# Reshaping an antibody interface with a Pantoea DUF4222 protein

The surface covered by this antibody Fv lay across the strands and loops of a DUF4222 domain-containing protein from Pantoea. It was rich in arginine, interspersed with aromatic and aliphatic side chains.

Target sequence: MITVTECQFLDNGERRIYTLTDSSTVVECPRFPGRTRFRFYDSRNRAIYDRSSCTAMKKGVEQFKKMRGIRS

Starting Fv: VH: QVQLQESGPGLVKPSETLSLTCTVSGGSISGYFWSWIRQPPGKGLEWIGYINTRGVIDYNPSLKSRVTISVDTAKNQFSLNLNSVTAADTAVYYCARSSGLFGSLEGLLGSGDVWGQGTPVTVSS VL: DIVMTQSPLSLPVTPGEPASMSCRSSQSLEDYGVGPELDWYLQKPGQSPQLLIYLIAFRASGVSDRFSGSGSGTNFTLKISRVEAEDVGVYYCMQDFLNLITFGPGTKVDIK

A model of the two together, with the target as the first chain:
């Protein structure tokens, strides 16, 4: 199960960086509308487009945000 | 402040290899994606490829069979080799650090795009 | 292969007036469940390109608030609220799709 191990908020929370258990990264930019809000990167910083991987990573981030009370 | 400078020969004979080097000063080459882009005279921009220091390399499919990009972290440089050149390869060649594009956590601090000045390369007998 | 088109290819402008240009891609990254990576660059005469707008709508550091970007899917727009003489040059859109970078052909902005 892939989960968040570290979170950094930059630019007053306009860029949120989540490091996951497999060393992958999710970047969330709340200013971006809809689906443009998230970017997904593997452990070498290469962008990920694989739907199942992105869904699993986003799920881990959403669970972390809920547990910590982090707003959208 | 980070600066990029292209270096290499300005004239290359047909069928030979074009070799260019980009020297990065005022910052580390680690933690970013580094690109080669070219612009034929009077024409638009064409991406050649990029590299980072974690083993990621991607090339423009139209050039992939002839291009090699490499990085030398000890020299803070990255390089382009384009084999078997023709007159169609005549262009200004730019090196660039891409911000926003594949941005790493380490690269997000004040990192805008940084481009070299460009180096003209002519392929001619 | 992604094909990027830009319209118009030539845009004569008058200082003080608004200007608008568009960029269209042959495919949308939104079909893959992620947002499009769409940037705008300006190349002023005799200079290297410079980033204006990244990720559709966000101005790069130091870029005037006269510039704004918008769009979704395959259709994207760059607007200048009031053109200044220093805005002349060629405007390129750029899209990243499946780790491949493609530039549009450019919109050349000139004073009338």
């Amino acid at each position: 199960m892939i989960t968040v191990t570290e979170c950094q908020f930059l630019d007053n929370g306009e860029r949120r960086i989540y490091t996951l258990t497999d060393s992958s990264t999710v970047v969330e930019c709340p200013r971006f509308p809809g689906r443009t809000r998230f970017r997904f990167y593997d452990s070498r910083n290469r962008a990920i487009y694989d739907r199942s991987s992105c869904t699993a990573m986003k799920k881990g981030v959403e669970q972390f945000k809920k547990m910590r009370g982090i707003r959208s | 402040q980070v600066q990029l400078q292209e270096s290499g020969p300005g004239l290359v004979k047909p069928s030979e290899t074009l070799s260019l080097t980009c020297t990065v000063s005022g910052g580390s080459i680690s933690g970013y994606f580094w690109s080669w882009i070219r612009q034929p005279p009077g024409k638009g921009l064409e991406w050649i490829g990029y590299i980072n220091t974690r083993g990621v390399i991607d090339y423009n499919p139209s050039l992939k069979s002839r291009v090699t990009i490499s990085v030398d972290t000890a020299k803070n440089q990255f390089s382009l080799n384009l084999n078997s050149v023709t007159a169609a390869d005549t262009a200004v060649y730019y090196c660039a650090r891409s911000s926003g594009l594949f941005g790493s956590l380490e690269g997000l601090l004040g990192s805008g795009d940084v481009w070299g000045q460009g180096t003209p390369v002519t392929v001619s007998s | 292969d992604i094909v990027m088109t830009q319209s118009p290819l030539s845009l004569p402008v008058t200082p003080g007036e608004p200007a608008s240009m568009s960029c269209r891609s042959s495919q949308s990254l939104e079909d893959y469940g992620v947002g499009p990576e769409l940037d705008w660059y300006l190349q002023k005469p005799g200079q290297s390109p410079q980033l204006l707008i990244y990720l559709i709508a966000f101005r790069a550091s130091g870029v005037s608030d006269r510039f704004s970007g918008s769009g979704s899917g395959t259709n994207f727009t760059l607007k200048i609220s009031r053109v200044e003489a220093e805005d002349v040059g060629v405007y390129y859109c750029m899209q990243d799709f499946l780790n491949l970078i493609t530039f549009g052909p450019g919109t050349k902005v000139d004073i009338k």

All structures and binding outcomes here are predictions from modeling, not measurements. The prefixes H: and L: mark the antibody's heavy and light chains, target residues have no prefix, and numbering is sequential along each chain. The starting Fv served as the first running best, and only improvements were carried forward.

## Mutant 1

H:D58Q+L:P36W replaced an aspartate salt-bridged to R46 and a proline that rested against T36 and hydrogen-bonded to R39 through its backbone. The mutant was a weaker predicted binder than the running best. The glutamine only grazed R46, and the tryptophan R39, suggesting that neither made up for the lost polar interactions.

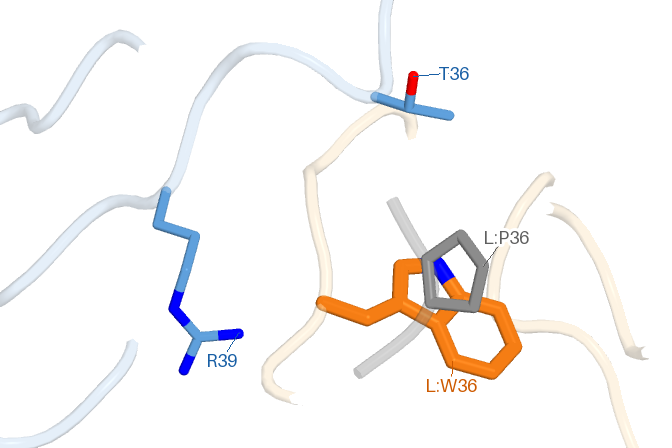
L:P36W is shown near T36 and R39, with the old side chain gray, the new one orange and target residues blue. Dashes in these pictures mark polar contacts in a single prediction; the text follows the consensus of the predictions, so the two can differ.

## Mutant 2

H:V56D+L:E37D changed a valine lying against R44 and R46 and shortened a glutamate paired with R39. For predicted binding, this was highly detrimental. The complex could not be modeled reliably, so contacts offered no explanation.

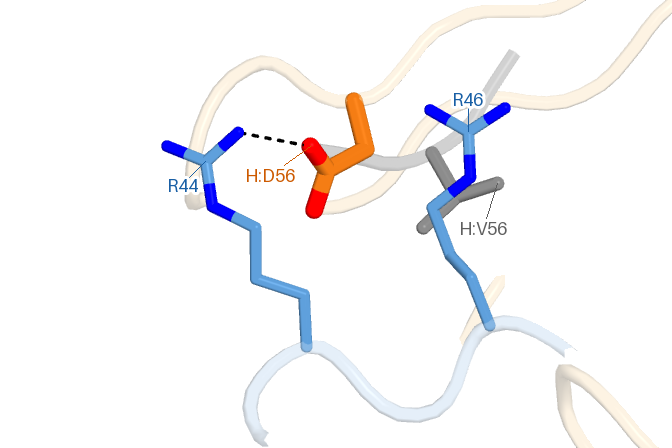
H:V56D is shown with R44 and R46.

## Mutant 3

H:V56Y+L:N99Q enlarged the same valine and lengthened a CDR-L3 asparagine touching R46. Applied to the running best, the pair strongly disfavored predicted binding. No dependable pose emerged, leaving crowding near R46 as only a guess.

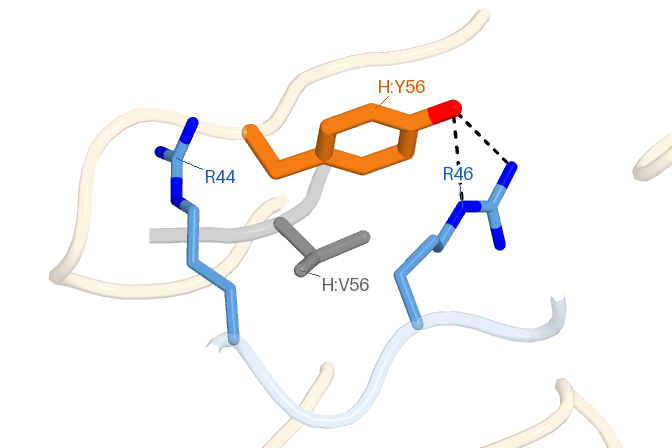
H:V56Y is shown with R44 and R46.

## Mutant 4

H:F33W+L:N99Q combined that asparagine mutation with enlargement of a CDR-H1 ring contacting N45. The result was a weaker predicted binder. Its placement was again uncertain, and neither mutation could be blamed alone.

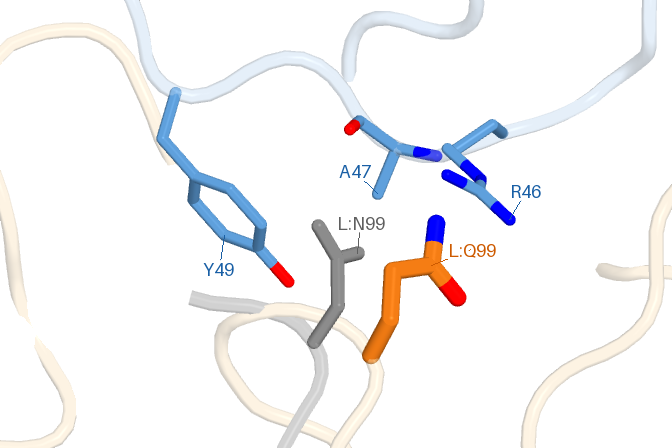
L:N99Q is shown with R46, A47 and Y49.

## Mutant 5

L:E37Y+L:L98Q replaced the glutamate paired with R39 and a leucine against Y49. The effect on computed binding was severely detrimental. Losing both a charge pair and a hydrophobic contact was a plausible cause, but there was no trustworthy structure to check.

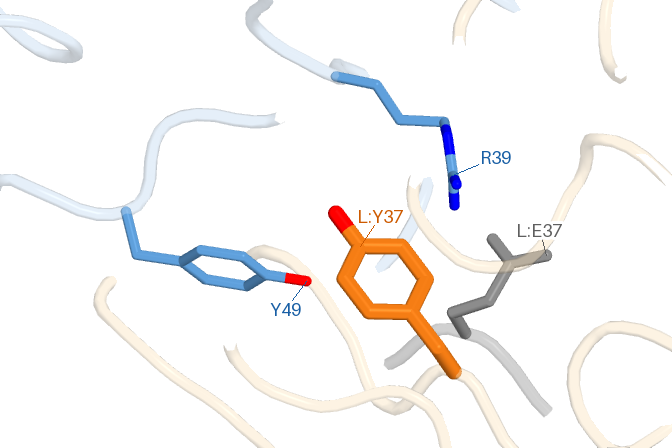
L:E37Y is shown with R39 and Y49.

## Mutant 6

H:F102L+H:L105R altered CDR-H3 residues that touched A47 and I17, respectively. The pair favored predicted binding, and the mutant became the running best. H:R105 formed a salt bridge with E6, H:L102 brushed V27 and Y41, and L:Y32 gained contact with Y49. Reaching an acidic spot on this basic surface probably helped, although the mutations were not tested separately.

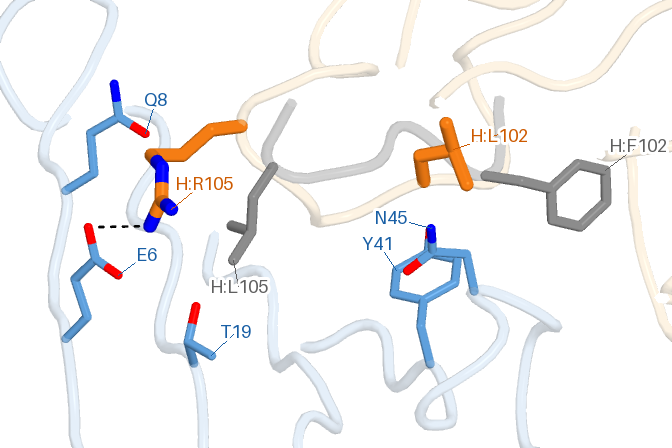
H:F102L+H:L105R is shown near E6 and Y41, with the old binder overlaid on the new pose.

## Mutant 7

H:V56Q+H:D58W replaced the CDR-H2 valine against R44 and R46 and the aspartate paired with R46. This was a much weaker predicted binder than the running best. The glutamine hydrogen-bonded to the R44 backbone and the tryptophan lay against R46, but the salt bridge vanished, as did hydrogen bonds from H:N52 to R44 and H:R54 to S43. The larger residues seemingly disturbed their neighbors' grip.

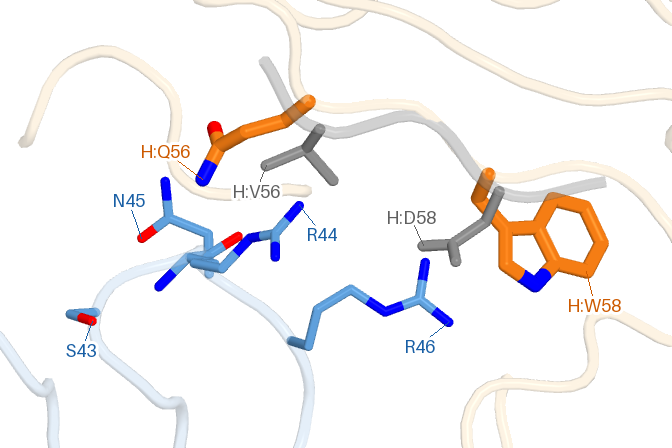
H:V56Q+H:D58W is shown beside S43 through R46, with the old binder overlaid on the new pose.

## Mutant 8

H:S104A+H:L108F changed a serine that skimmed N45 and a leucine that touched I17 and hydrogen-bonded to R15 through its backbone. For predicted binding, the pair was roughly neutral, and it was not kept. The alanine grazed Q8, R15 and I17, the phenylalanine found no lasting partner, and H:R105 lost its bridge to E6. The contacts did not explain why these losses cost so little.

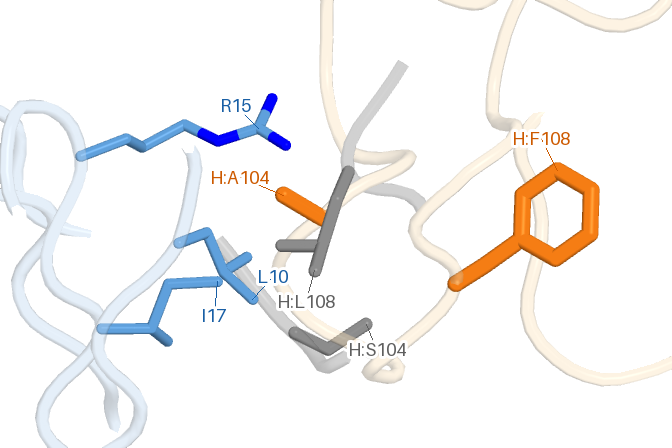
H:S104A+H:L108F is shown with L10, R15 and I17, with the old binder overlaid on the new pose.

## Mutant 9

H:I57D+L:F97E replaced an isoleucine without persistent target contact and a phenylalanine against Y49. Together they strongly disfavored modeled binding. No reliable complex emerged, but exchanging hydrophobic residues for acids may have disrupted packing within the antibody or against Y49.

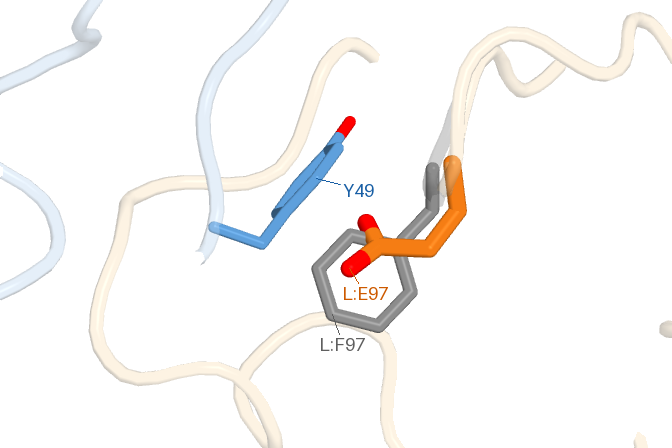
L:F97E is shown with Y49.

## Mutant 10

H:V56D+L:G35D replaced the valine against R44 and R46 and a CDR-L1 glycine whose backbone bonded to that of F38. The mutant was a far weaker predicted binder. Its pose was unresolved, but adding negative charge near arginines was apparently not enough to ensure a fit.

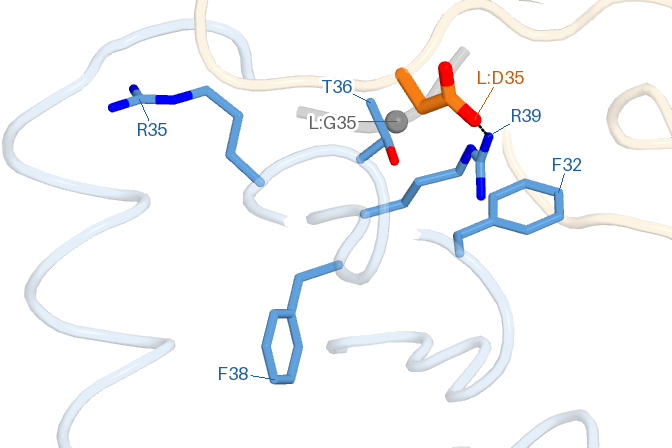
L:G35D is shown with F32, R35, F38 and R39.

## Mutant 11

L:G35I+L:N99W enlarged that glycine and the asparagine that touched R46 and hydrogen-bonded to the A47 backbone. For predicted binding this was beneficial, and both mutations entered the running best.

L:I35 kept the F38 bond, added a backbone hydrogen bond to R39, and nestled among C29, F32, R37, F38 and R39. L:W99 retained the asparagine's partners and reached Y49. The added packing probably outweighed the R39 contacts lost by L:P36 and L:L55.

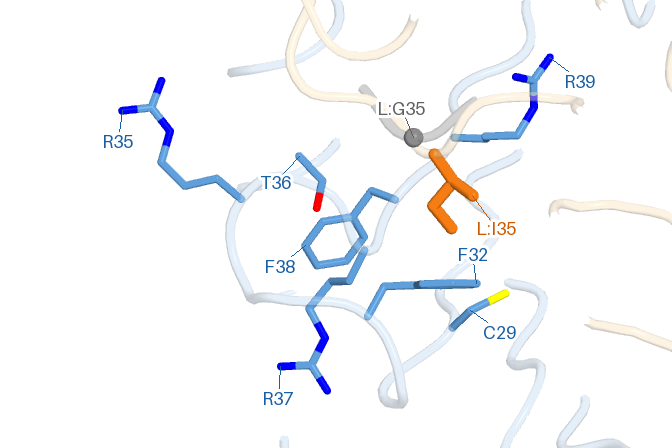
L:G35I is shown with C29, F32 and R35 through R39.

## Mutant 12

L:D96T+L:W99N removed an aspartate salt-bridged to R39 and restored asparagine where tryptophan contacted R46, A47 and Y49. Applied to the running best, these mutations favored predicted binding and were kept. L:T96 hydrogen-bonded to Y49 through its backbone, while L:N99 lay against R46 and A47 and preserved the A47 bond. CDR-L3 may have seated well enough to offset the lost salt bridge.

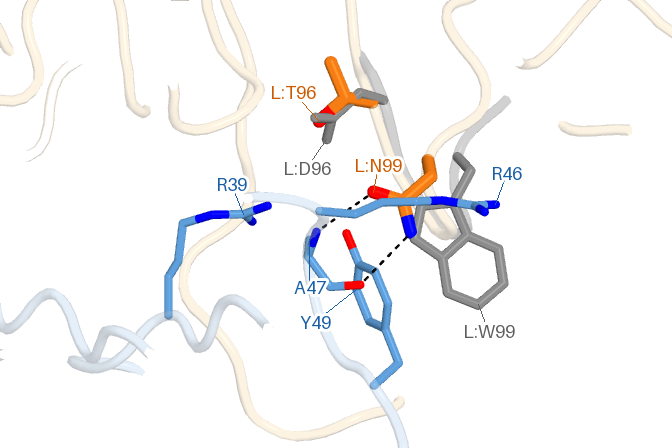
L:D96T+L:W99N is shown with R39, R46, A47 and Y49.

## Mutant 13

L:F58Y+L:L98G added a hydroxyl to a CDR-L2 ring contacting E14, R15, C29, R31 and F32, and removed a leucine holding Y49 by packing and a backbone hydrogen bond. The result was a much weaker predicted binder. The tyrosine bonded to the E14 backbone but packed less broadly, the glycine scarcely reached Y49, and CDR-H2 lost contacts with R44. Loosening at Y49 may have spread across the interface.

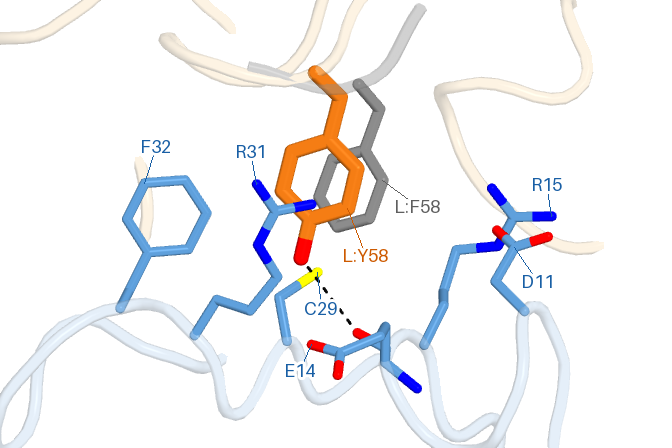
L:F58Y is shown with E14, R15, C29, R31 and F32.

## Mutant 14

H:G107Q+L:I35Q replaced a CDR-H3 glycine whose backbone bonded to N45 and the isoleucine nestled by C29, F32 and F38. This was highly detrimental to computed binding. L:Q35 kept its backbone bonds but lost packing against C29, R37 and F38, while H:Q107, H:L108 and H:L109 all disengaged from N45. Poorer nonpolar packing and a displaced CDR-H3 could both have contributed.

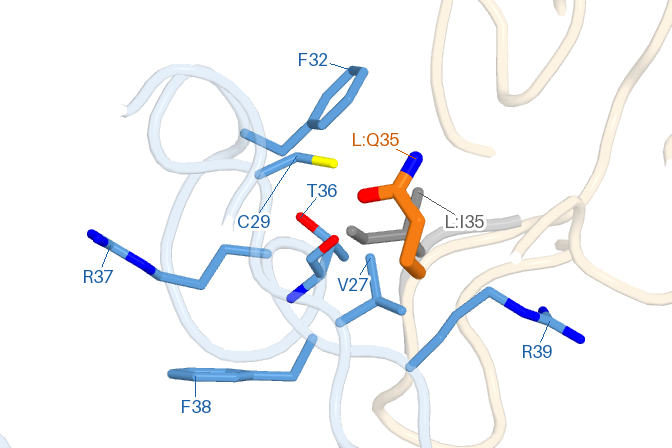
L:I35Q is shown with C29, F32 and T36 through R39.

## Mutant 15

L:Y32F+L:L98Q changed a tyrosine and a leucine that both leaned on Y49. The pair disfavored predicted binding. L:F32 shifted to R51, and L:Q98 still touched Y49 but lost its backbone hydrogen bond. L:E30 also released T36, and L:Y54 lost its bond to R15, suggesting a less well-seated light chain.

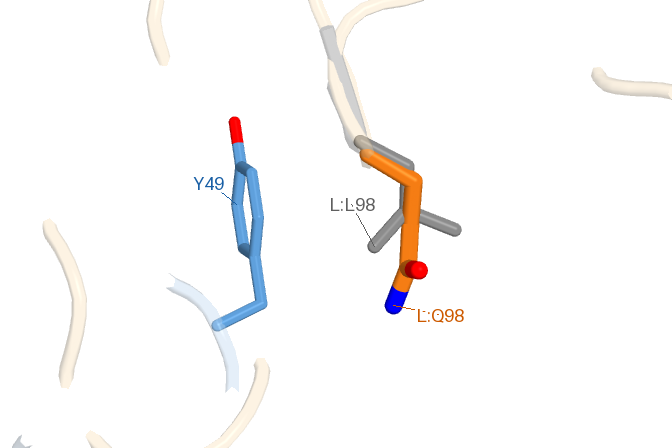
L:L98Q is shown with Y49.

## Mutant 16

H:G107A+L:N99S added a methyl group to the glycine bonded to N45 and shortened the asparagine against R46 and A47. The mutant was a far weaker predicted binder than the running best. The serine lost the A47 bond, and CDR-H3 again released N45, despite new contacts with Q8, R15 and V27. Because alanine and glutamine accompanied the same loss, this loop conformation may require glycine.

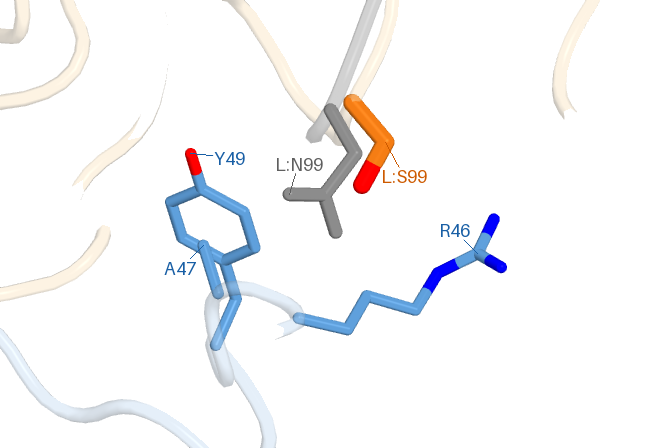
L:N99S is shown with R46, A47 and Y49.

## The resulting design

Mutant 12 was the overall best, with far better predicted binding than the starting Fv. It carried H:F102L+H:L105R+L:G35I+L:D96T.

Final Fv: VH: QVQLQESGPGLVKPSETLSLTCTVSGGSISGYFWSWIRQPPGKGLEWIGYINTRGVIDYNPSLKSRVTISVDTAKNQFSLNLNSVTAADTAVYYCARSSGLLGSREGLLGSGDVWGQGTPVTVSS VL: DIVMTQSPLSLPVTPGEPASMSCRSSQSLEDYGVIPELDWYLQKPGQSPQLLIYLIAFRASGVSDRFSGSGSGTNFTLKISRVEAEDVGVYYCMQTFLNLITFGPGTKVDIK

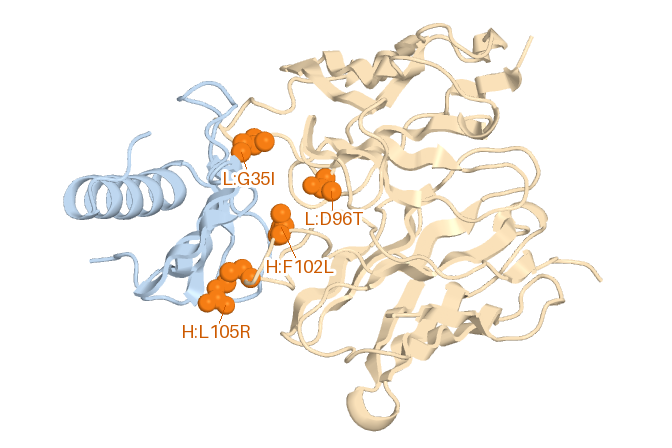
The final complex is shown with the target pale blue, the binder pale orange and side chains differing from the start as orange spheres.

## What this target wants from a binder

In the light chain, the predictions favored a branched hydrophobic residue, L:I35, against C29, F32 and F38, with aromatic L:F58 covering an adjoining patch. Around Y49 they favored neutral L:T96 and the aromatic or aliphatic side chains of L:Y32, L:F97 and L:L98. L:N99 supplied a hydrogen bond to A47, as tryptophan also could.

In the heavy chain, they favored compact H:V56 at R44, acidic H:D58 at R46, and glycine at H:G107, where the backbone approached N45. Basic H:R105, introduced with H:L102, complemented E6, although one mutant lost that bridge at little predicted cost.

Since mutations came in pairs, these individual preferences remain inferences. The predictions argued against adding acids merely because the target is basic, crowding CDR-H2, giving H:G107 a side chain, or stripping hydrophobic cover from Y49.